The target was a cyclic nucleotide-binding domain-containing protein from a Rhodospirillales bacterium.

Target sequence: MADKGAVTIECRAGDVLFEQGQPGDRAYMVRDGLLEVSLIVNGDKQVLGAVGPGEIVGEMALIDDQPRMATVTALDDCVLLAIDRASFRTRLDATDKTTRHLLNRFIHLIRAMAARLAESRAQPR

Starting minibinder sequence: MSEYEKEALAFLLKALRIYIEYIVFDGGSPLSFEEFFELFFKMAKERLPKEFVEELKREYKKL

Predicted complex (target, then binder):
Amino acid sequence: MADKGAVTIECRAGDVLFEQGQPGDRAYMVRDGLLEVSLIVNGDKQVLGAVGPGEIVGEMALIDDQPRMATVTALDDCVLLAIDRASFRTRLDATDKTTRHLLNRFIHLIRAMAARLAESRAQPR
Amino acid sequence: MSEYEKEALAFLLKALRIYIEYIVFDGGSPLSFEEFFELFFKMAKERLPKEFVEELKREYKKL
């Protein structure tokens, strides 16, 4: 795997890598450490899970060009590989059109589910 | 209900990360679109209520 266009970064436990609603211009692959994925629903933090070595986060914004769906926070000190939009898109666009359409539909479902979760909890009657 | 929605969202995000790793970084997925879709909903049925999985399936097909 070529590492051109990728930059190693470090973050400390508790650091916020990016926040729900922010624009995104890069994805991150975890080289070491753990990240937490969460989102705010009706003012309450909802933890969706953890992301560990070999896994990527932040890719959704690079695929569909929409804001960050979730907040990502370091659970411990992390070493990450930051992959900019151009490098990520070069790799993604090398895949066939059917695959890219599937990914966009899947991401649309994910965002719709997140919106439903926020709506159902915002109107508790 | 909201616990199931949160669990479903977490599962969808994990599934997306797995598929992205294959197609973007590992040189391609061994699964076709249809195979990935069926595997996803089979796994979802193991973790989530049947009615909720059927609703997810309907929402996906609308897209």

Every structure and binding outcome described here was computed rather than measured.

## Round 1: L12F/L56F

The L12F/L56F variant was predicted to bind about as well as the baseline, which was the starting design. In the binder's first helix, L12 had packed against target F106, L109, I110 and M113, whereas F12 kept only I110 and M113. In the third helix, F56 added target F106 and L109 to the M113 contact made by leucine. One ring thus took over the surface that the other gave up, which may explain the even result. Neither mutation was kept.

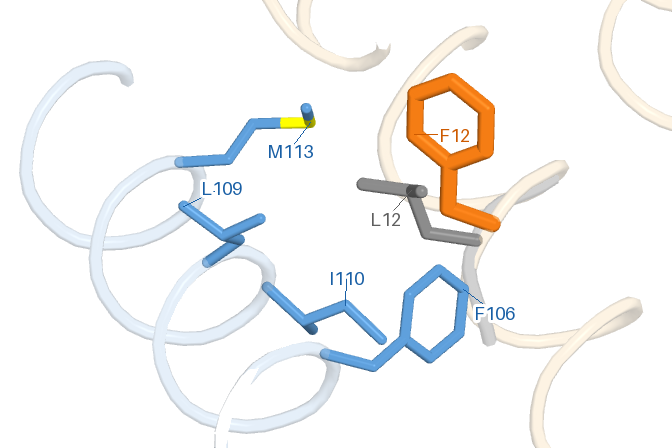
L12F beside target F106, L109, I110 and M113, with the old side chain in gray, the new one in orange and target residues in blue. These views use one predicted model apiece and draw its polar contacts as dashes; the description keeps to bonds found in a majority of the models.

## Round 2: A15L

Seemingly, A15L left the predicted affinity unchanged. Binder A15, in the first helix, had only grazed target F106, and leucine found no lasting partner. The added hydrophobic bulk apparently did not reach the target, and alanine stayed.

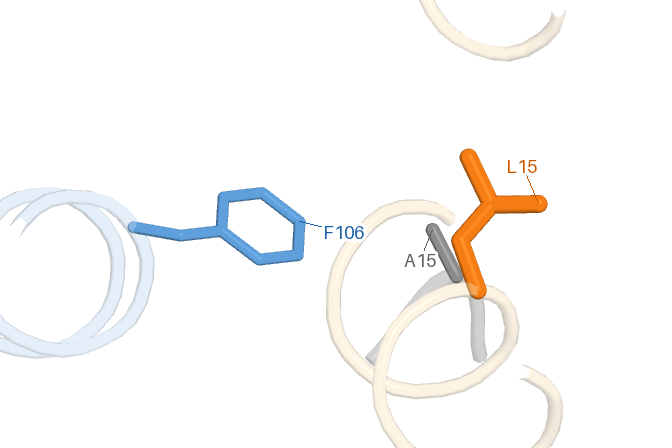
A15L and target F106.

## Round 3: L12A

For L12A, predicted binding went up. Alanine retained only target I110 from the leucine's hydrophobic partners, but contacts appeared elsewhere: binder L9 with target M113, binder L56 with target L109, and binder L63 with target H101. A small side chain here may have let the surrounding residues settle more closely against the target. L12A entered the baseline.

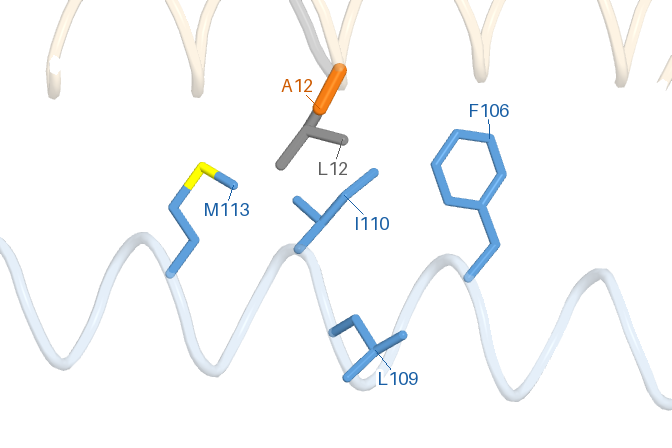
L12A with target F106, L109, I110 and M113.

## Round 4: E21Y

E21Y brought no predicted change in binding. Binder E21, in the first helix, had lain at the margin of target G54, E55 and I56. Tyrosine rested against target M29 instead, but this hydrophobic contact seemed to add little, and the mutation was dropped.

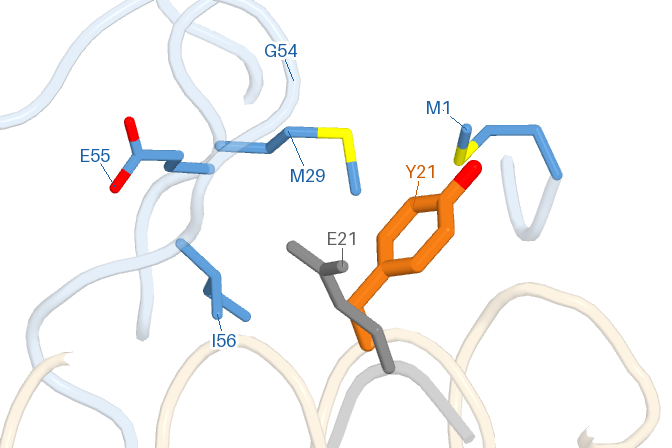
E21Y near target M29, G54, E55 and I56.

## Round 5: L56V

The computed call on L56V was weaker binding. Binder L56 had been touching target F106 and L109, and valine reached only L109. Binder L63 also lost target H101, although binder Y60 gained a backbone hydrogen bond with target R105. The shorter, β-branched valine probably covered the hydrophobic patch less well, and it is also less suited to a helix. Leucine stayed.

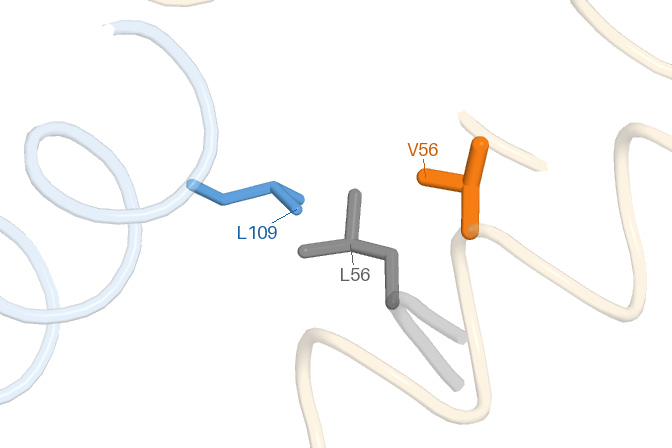
L56V and target L109, with the old binder superimposed on the new pose.

## Round 6: E59D

The E59D variant was expected to bind about as avidly as the baseline. Binder E59, in the third helix, had formed a salt bridge with target R105, and the shorter aspartate paired with target R116 instead. Binder Y60 picked up contacts with target R105, while binder L56 lost target L109. Trading one arginine for another appeared to offer no net benefit, so glutamate was retained.

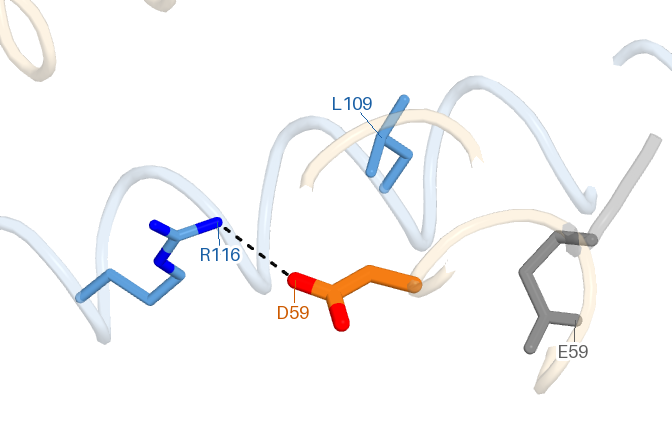
E59D with target L109 and R116, the old binder overlaid on the new pose.

## Round 7: I20F/E21V

The modelled affinity of I20F/E21V was lower than that of the baseline. Binder I20, in the first helix, had nestled among target E59, I63, F88 and L103. Phenylalanine kept these and added target I56, which V21 also touched. However, binder V24 lost target F88 and binder L63 lost target H101. The ring may have crowded a site that isoleucine already filled, though the pair was not separated. Both mutations were discarded.

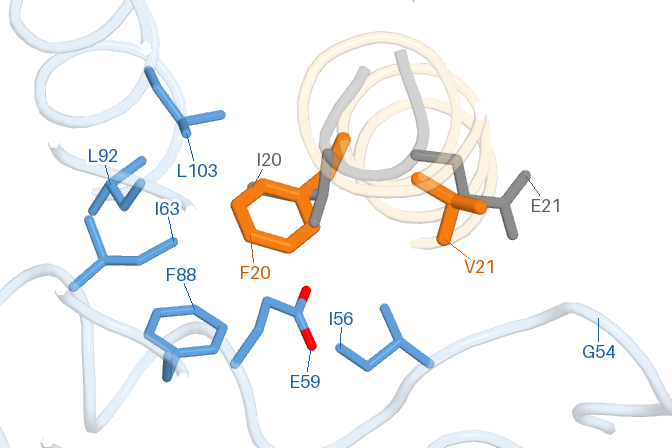
I20F/E21V among target I56, E59, I63, F88 and L103.

## Round 8: E5L

With E5L, predicted binding rose. Binder E5, near the start of the first helix, had made only glancing contact with target L117 and S120. Leucine packed against target M113, R116 and L117, and binder E59 formed a salt bridge with that same arginine. Methionine, leucine and the aliphatic stem of arginine offer a largely nonpolar surface, which plausibly suited leucine better than a carboxylate. E5L was carried forward.

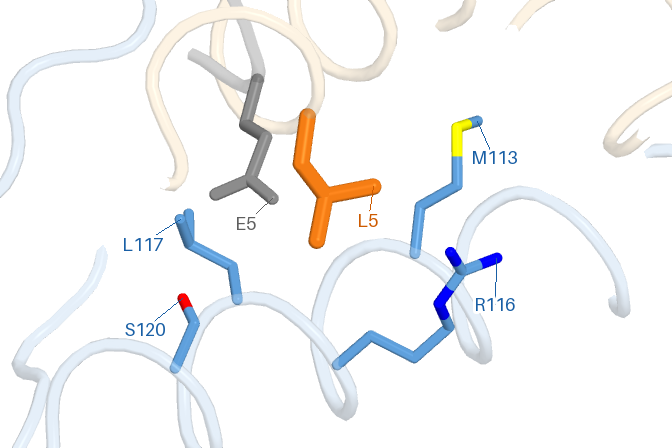
E5L against target M113, R116, L117 and S120.

## Round 9: S2E/F37I

S2E/F37I gave a better binder in the predictions. At the binder's N-terminus, E2 merely brushed target S120, much as serine had. In the second helix, I37 touched target F106, as phenylalanine had. Elsewhere, binder F36 gained target F106 and binder L16 gained target E59, while backbone hydrogen bonds from binder Y60 and K61 to target R105 disappeared. These shifts did not clearly explain the improvement or assign it to either mutation. Both joined the baseline.

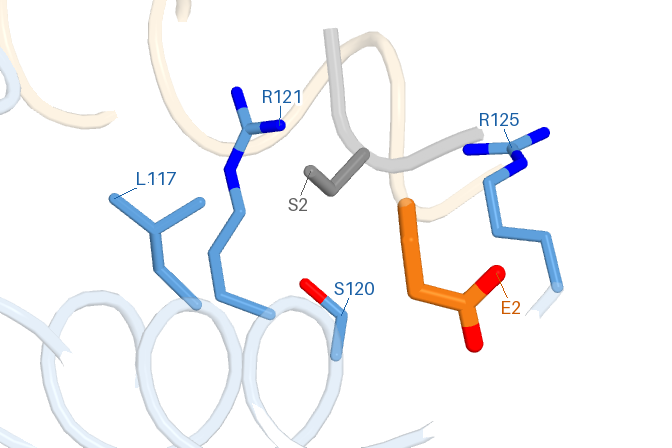
S2E near target L117, S120, R121 and R125.

## Round 10: L63A

The computed verdict on L63A was no difference. Binder L63, the C-terminal residue, had lain against target R105, H108 and L109. Alanine kept R105 and H108, but both it and binder Y60 lost hold of L109. A large side chain at the chain end seemed dispensable, but removing it gained nothing, and leucine remained.

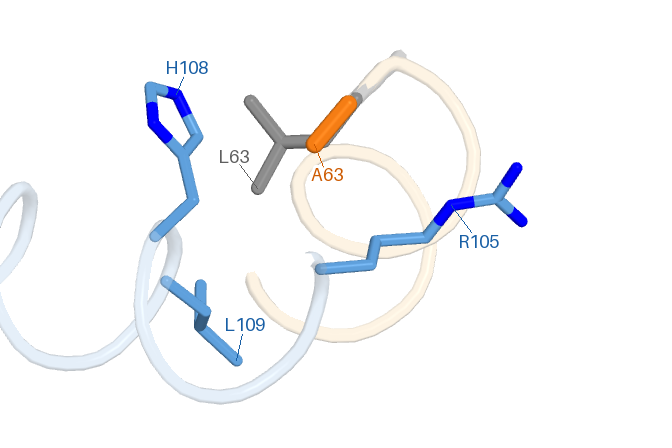
L63A with target R105, H108 and L109.

## Round 11: R17S/V24L

The R17S/V24L variant was predicted to match the baseline in binding. Both positions lay in the first helix. Binder R17 had packed on target V51 and I56, whereas serine hydrogen-bonded to the I56 backbone, and binder K14 gained a hydrogen bond to the backbone of target A50. Binder L24 added target L92 to the valine's contacts with F88 and R91. The new interactions yielded no net advantage, and the pair was set aside.

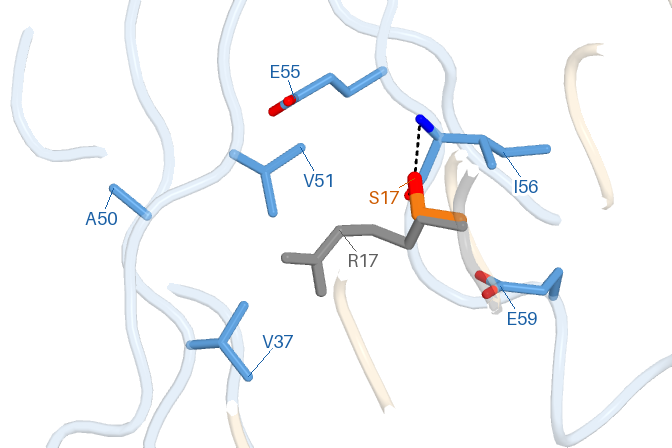
R17S beside target A50, V51, E55 and I56.

## Round 12: E2A/Y60I

Affinity appeared lower in the model of E2A/Y60I. Binder residue 2 remained on the fringe of the interface. In the third helix, Y60 had packed against target R105, F106 and L109, and isoleucine gave up the packing on R105. Backbone hydrogen bonds to that arginine formed, but binder L63 lost target L109 and binder L16 lost target E59. Losing the broad aromatic face was a plausible cause, although E2A could also have contributed. The baseline stood.

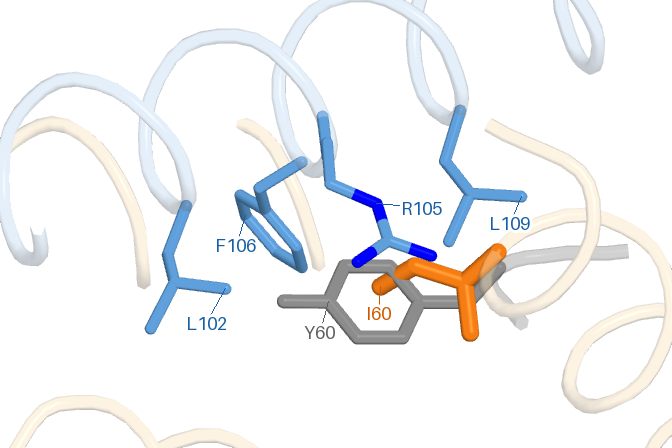
Y60I with target L102, R105, F106 and L109.

## Round 13: R17S/Y60W

For R17S/Y60W, computed binding went up. Binder W60 preserved the tyrosine's packing on target R105, F106 and L109 and added a backbone hydrogen bond with R105. As in round 11, binder S17 and K14 bonded to the backbones of target I56 and A50, respectively. A broad indole suits both hydrophobic neighbours and an arginine side chain, so tryptophan was an attractive explanation, but neither mutation was tested alone. Both were adopted.

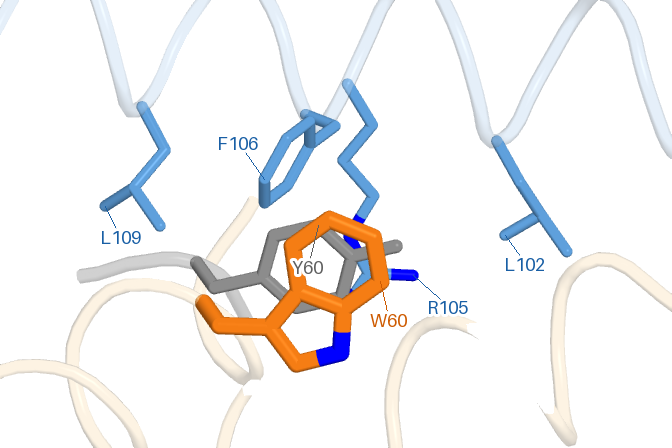
Y60W against target L102, R105, F106 and L109.

## Round 14: F33A

F33A yielded a better predicted binder. In the second helix, F33 had contacted target L102, L103 and F106, whereas alanine sat against T99 and L102. Binder Y19 now reached target L103, and binder A12 reached target F106. As at position 12, trimming a large side chain seemed to let other residues approach the target's helix. F33A became part of the baseline.

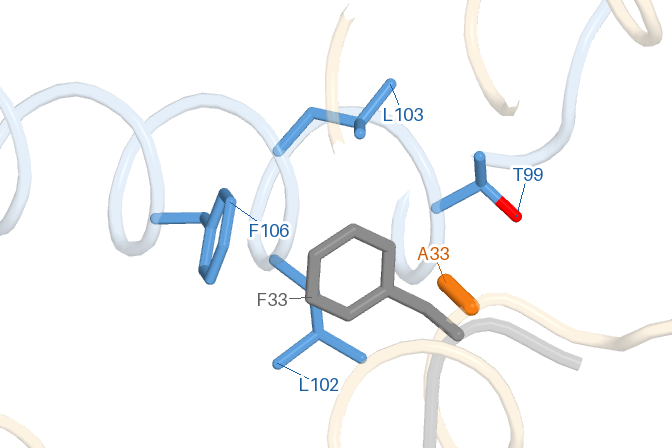
F33A with target T99, L102, L103 and F106.

## Round 15: K6E/E21V

The prediction for K6E/E21V was a tie with the baseline. In the first helix, E6 preserved the lysine's hydrogen bond to target Q46 and formed a salt bridge with target R121, but no longer packed on Q46 or L117. Binder V21 extended the contact with target I56 to M29 and E55, while binder A10 lost target L48. Gains and losses may have offset each other, and neither mutation was kept.

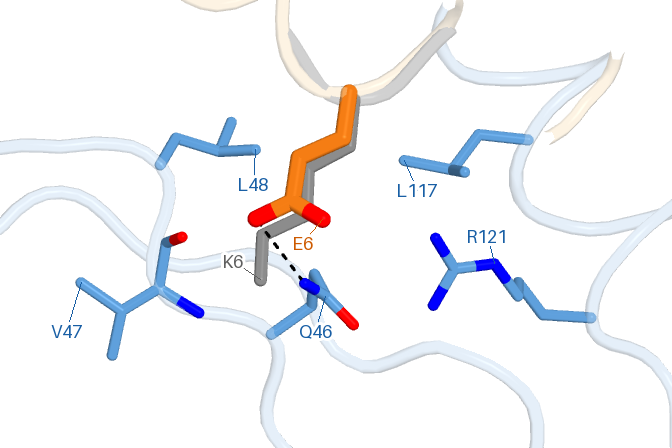
K6E near target Q46, L48, L117 and R121.

## Round 16: A10K/F25I

The A10K/F25I variant was expected to bind about as well as the baseline. Binder K10, in the first helix, touched target L48 just as alanine had. At the far end of that helix, F25 had covered target M29, I56, L81 and I83, and isoleucine held only M29. Binder W60 also lost target L109. The contacts did not explain why these losses were tolerated. The baseline was unchanged.

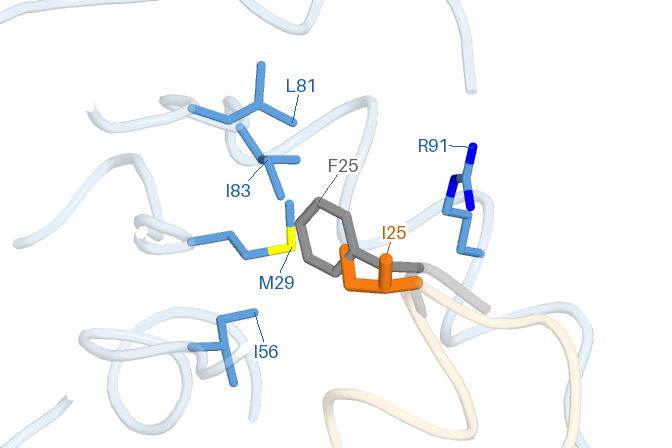
F25I with target M29, I56, L81 and I83.

## Round 17: K14R/L16H

Compared with the baseline, K14R/L16H had lower predicted affinity. Binder R14 preserved the lysine's salt bridge with target E55 and its hydrogen bond to the A50 backbone, though not its packing on E55. Binder L16, in the middle of the first helix, had been enclosed by target E59, M60, F106, I107 and I110. Histidine hydrogen-bonded to that glutamate but lost M60. Farther away, binder E59 lost its salt bridge with target R116, and binder W60 lost target L109.

Burying a polar imidazole in a mostly hydrophobic pocket probably cost more than the hydrogen bond returned, although L16H was not isolated. Neither mutation was retained.

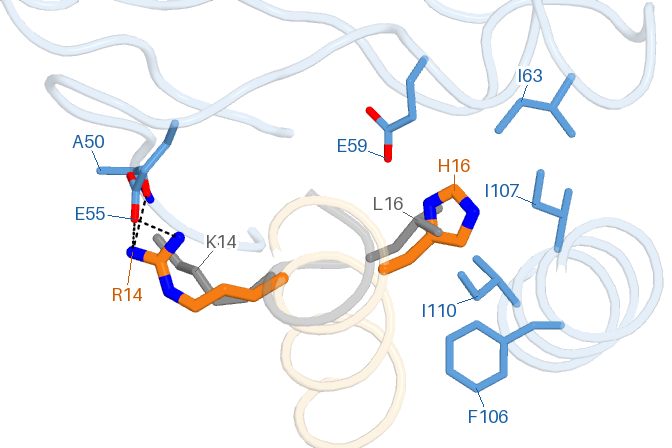
K14R/L16H among target A50, E55, E59, F106, I107 and I110.

## Round 18: K14S/E59Q

With K14S/E59Q, predicted binding stayed put. Binder S14 gave up the lysine's bonds to target A50 and E55, scarcely reaching the latter. Binder Q59 exchanged the salt bridge with target R116 for packing on L109. These ion pairs seemed to contribute little, perhaps because water competes well for charged groups at an interface's edge. The pair was not adopted.

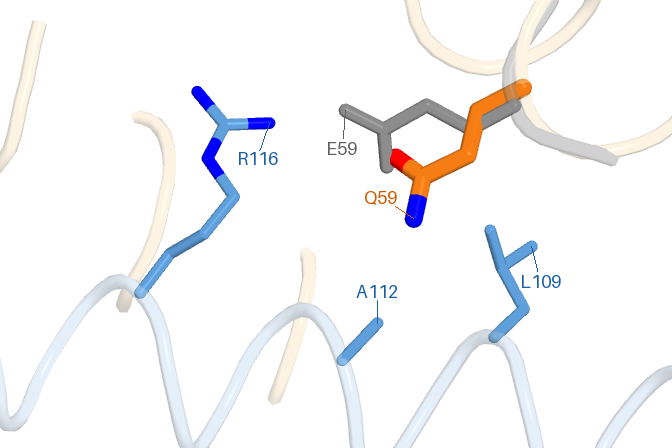
E59Q with target L109, A112 and R116.

## Round 19: F25I

The computed call on F25I alone was no difference. Isoleucine only skimmed target M29, I83 and R91, in place of the phenylalanine's packing on M29, I56, L81 and I83. Together with round 16, this suggested that the ring added little despite its broad contact. Phenylalanine stayed.

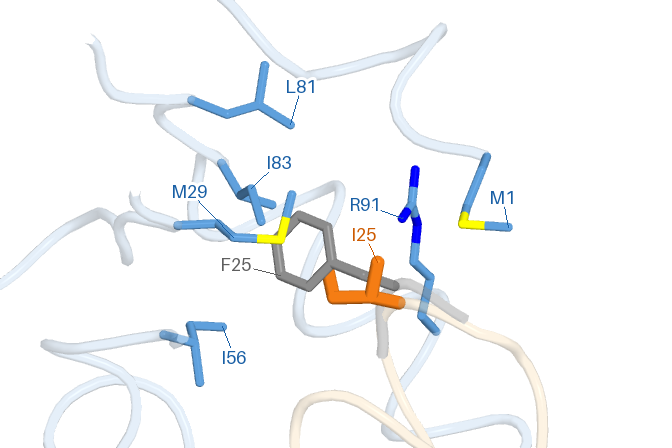
F25I near target M29, I56, L81, I83 and R91.

## What the predictions favored

The best design was the baseline set in round 14, carrying S2E/E5L/L12A/R17S/F33A/F37I/Y60W. It was predicted to bind far better than the starting design, with a confidently modelled interface.

Final sequence: MEEYLKEALAFALKALSIYIEYIVFDGGSPLSAEEFIELFFKMAKERLPKEFVEELKREWKKL

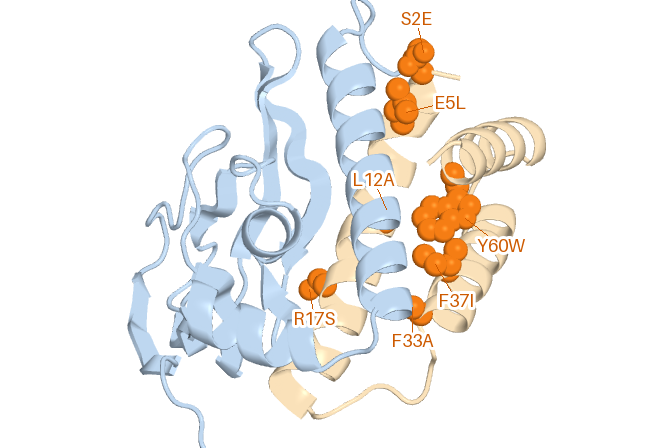
The final complex, with the target in pale blue, the binder in pale orange and side chains that differ from the start as orange spheres.

The predictions favored a hydrophobic stripe along the binder's first helix. Leucine at position 5 covered target M113, R116 and L117, and binder L9 and L13, which were never varied, bridged target L48 and I110. Aliphatic side chains at binder 16 and 20 occupied the region lined by target M60, I63, F88, L103 and I107. Variants carrying histidine at 16 or phenylalanine at 20 fared worse, each alongside a second mutation.

Side-chain size had to suit the position along the target helix bearing L102, F106 and L109. Alanine was favored at binder 12 and 33, whereas 56 did better with leucine than valine. Position 60 appeared to prefer a large aromatic against target R105, and serine at 17 offered a hydrogen bond to the target backbone, though the evidence for both came from paired mutations.

The predictions gave little reward for added bulk at binder 15 or 21, or for rearranged salt bridges at the rim, and they tolerated smaller residues at 25 and 63. The changes they suggested avoiding were crowding the central hydrophobic surface, burying polar groups in it, and shortening the side chains at 56 and, less certainly, 60.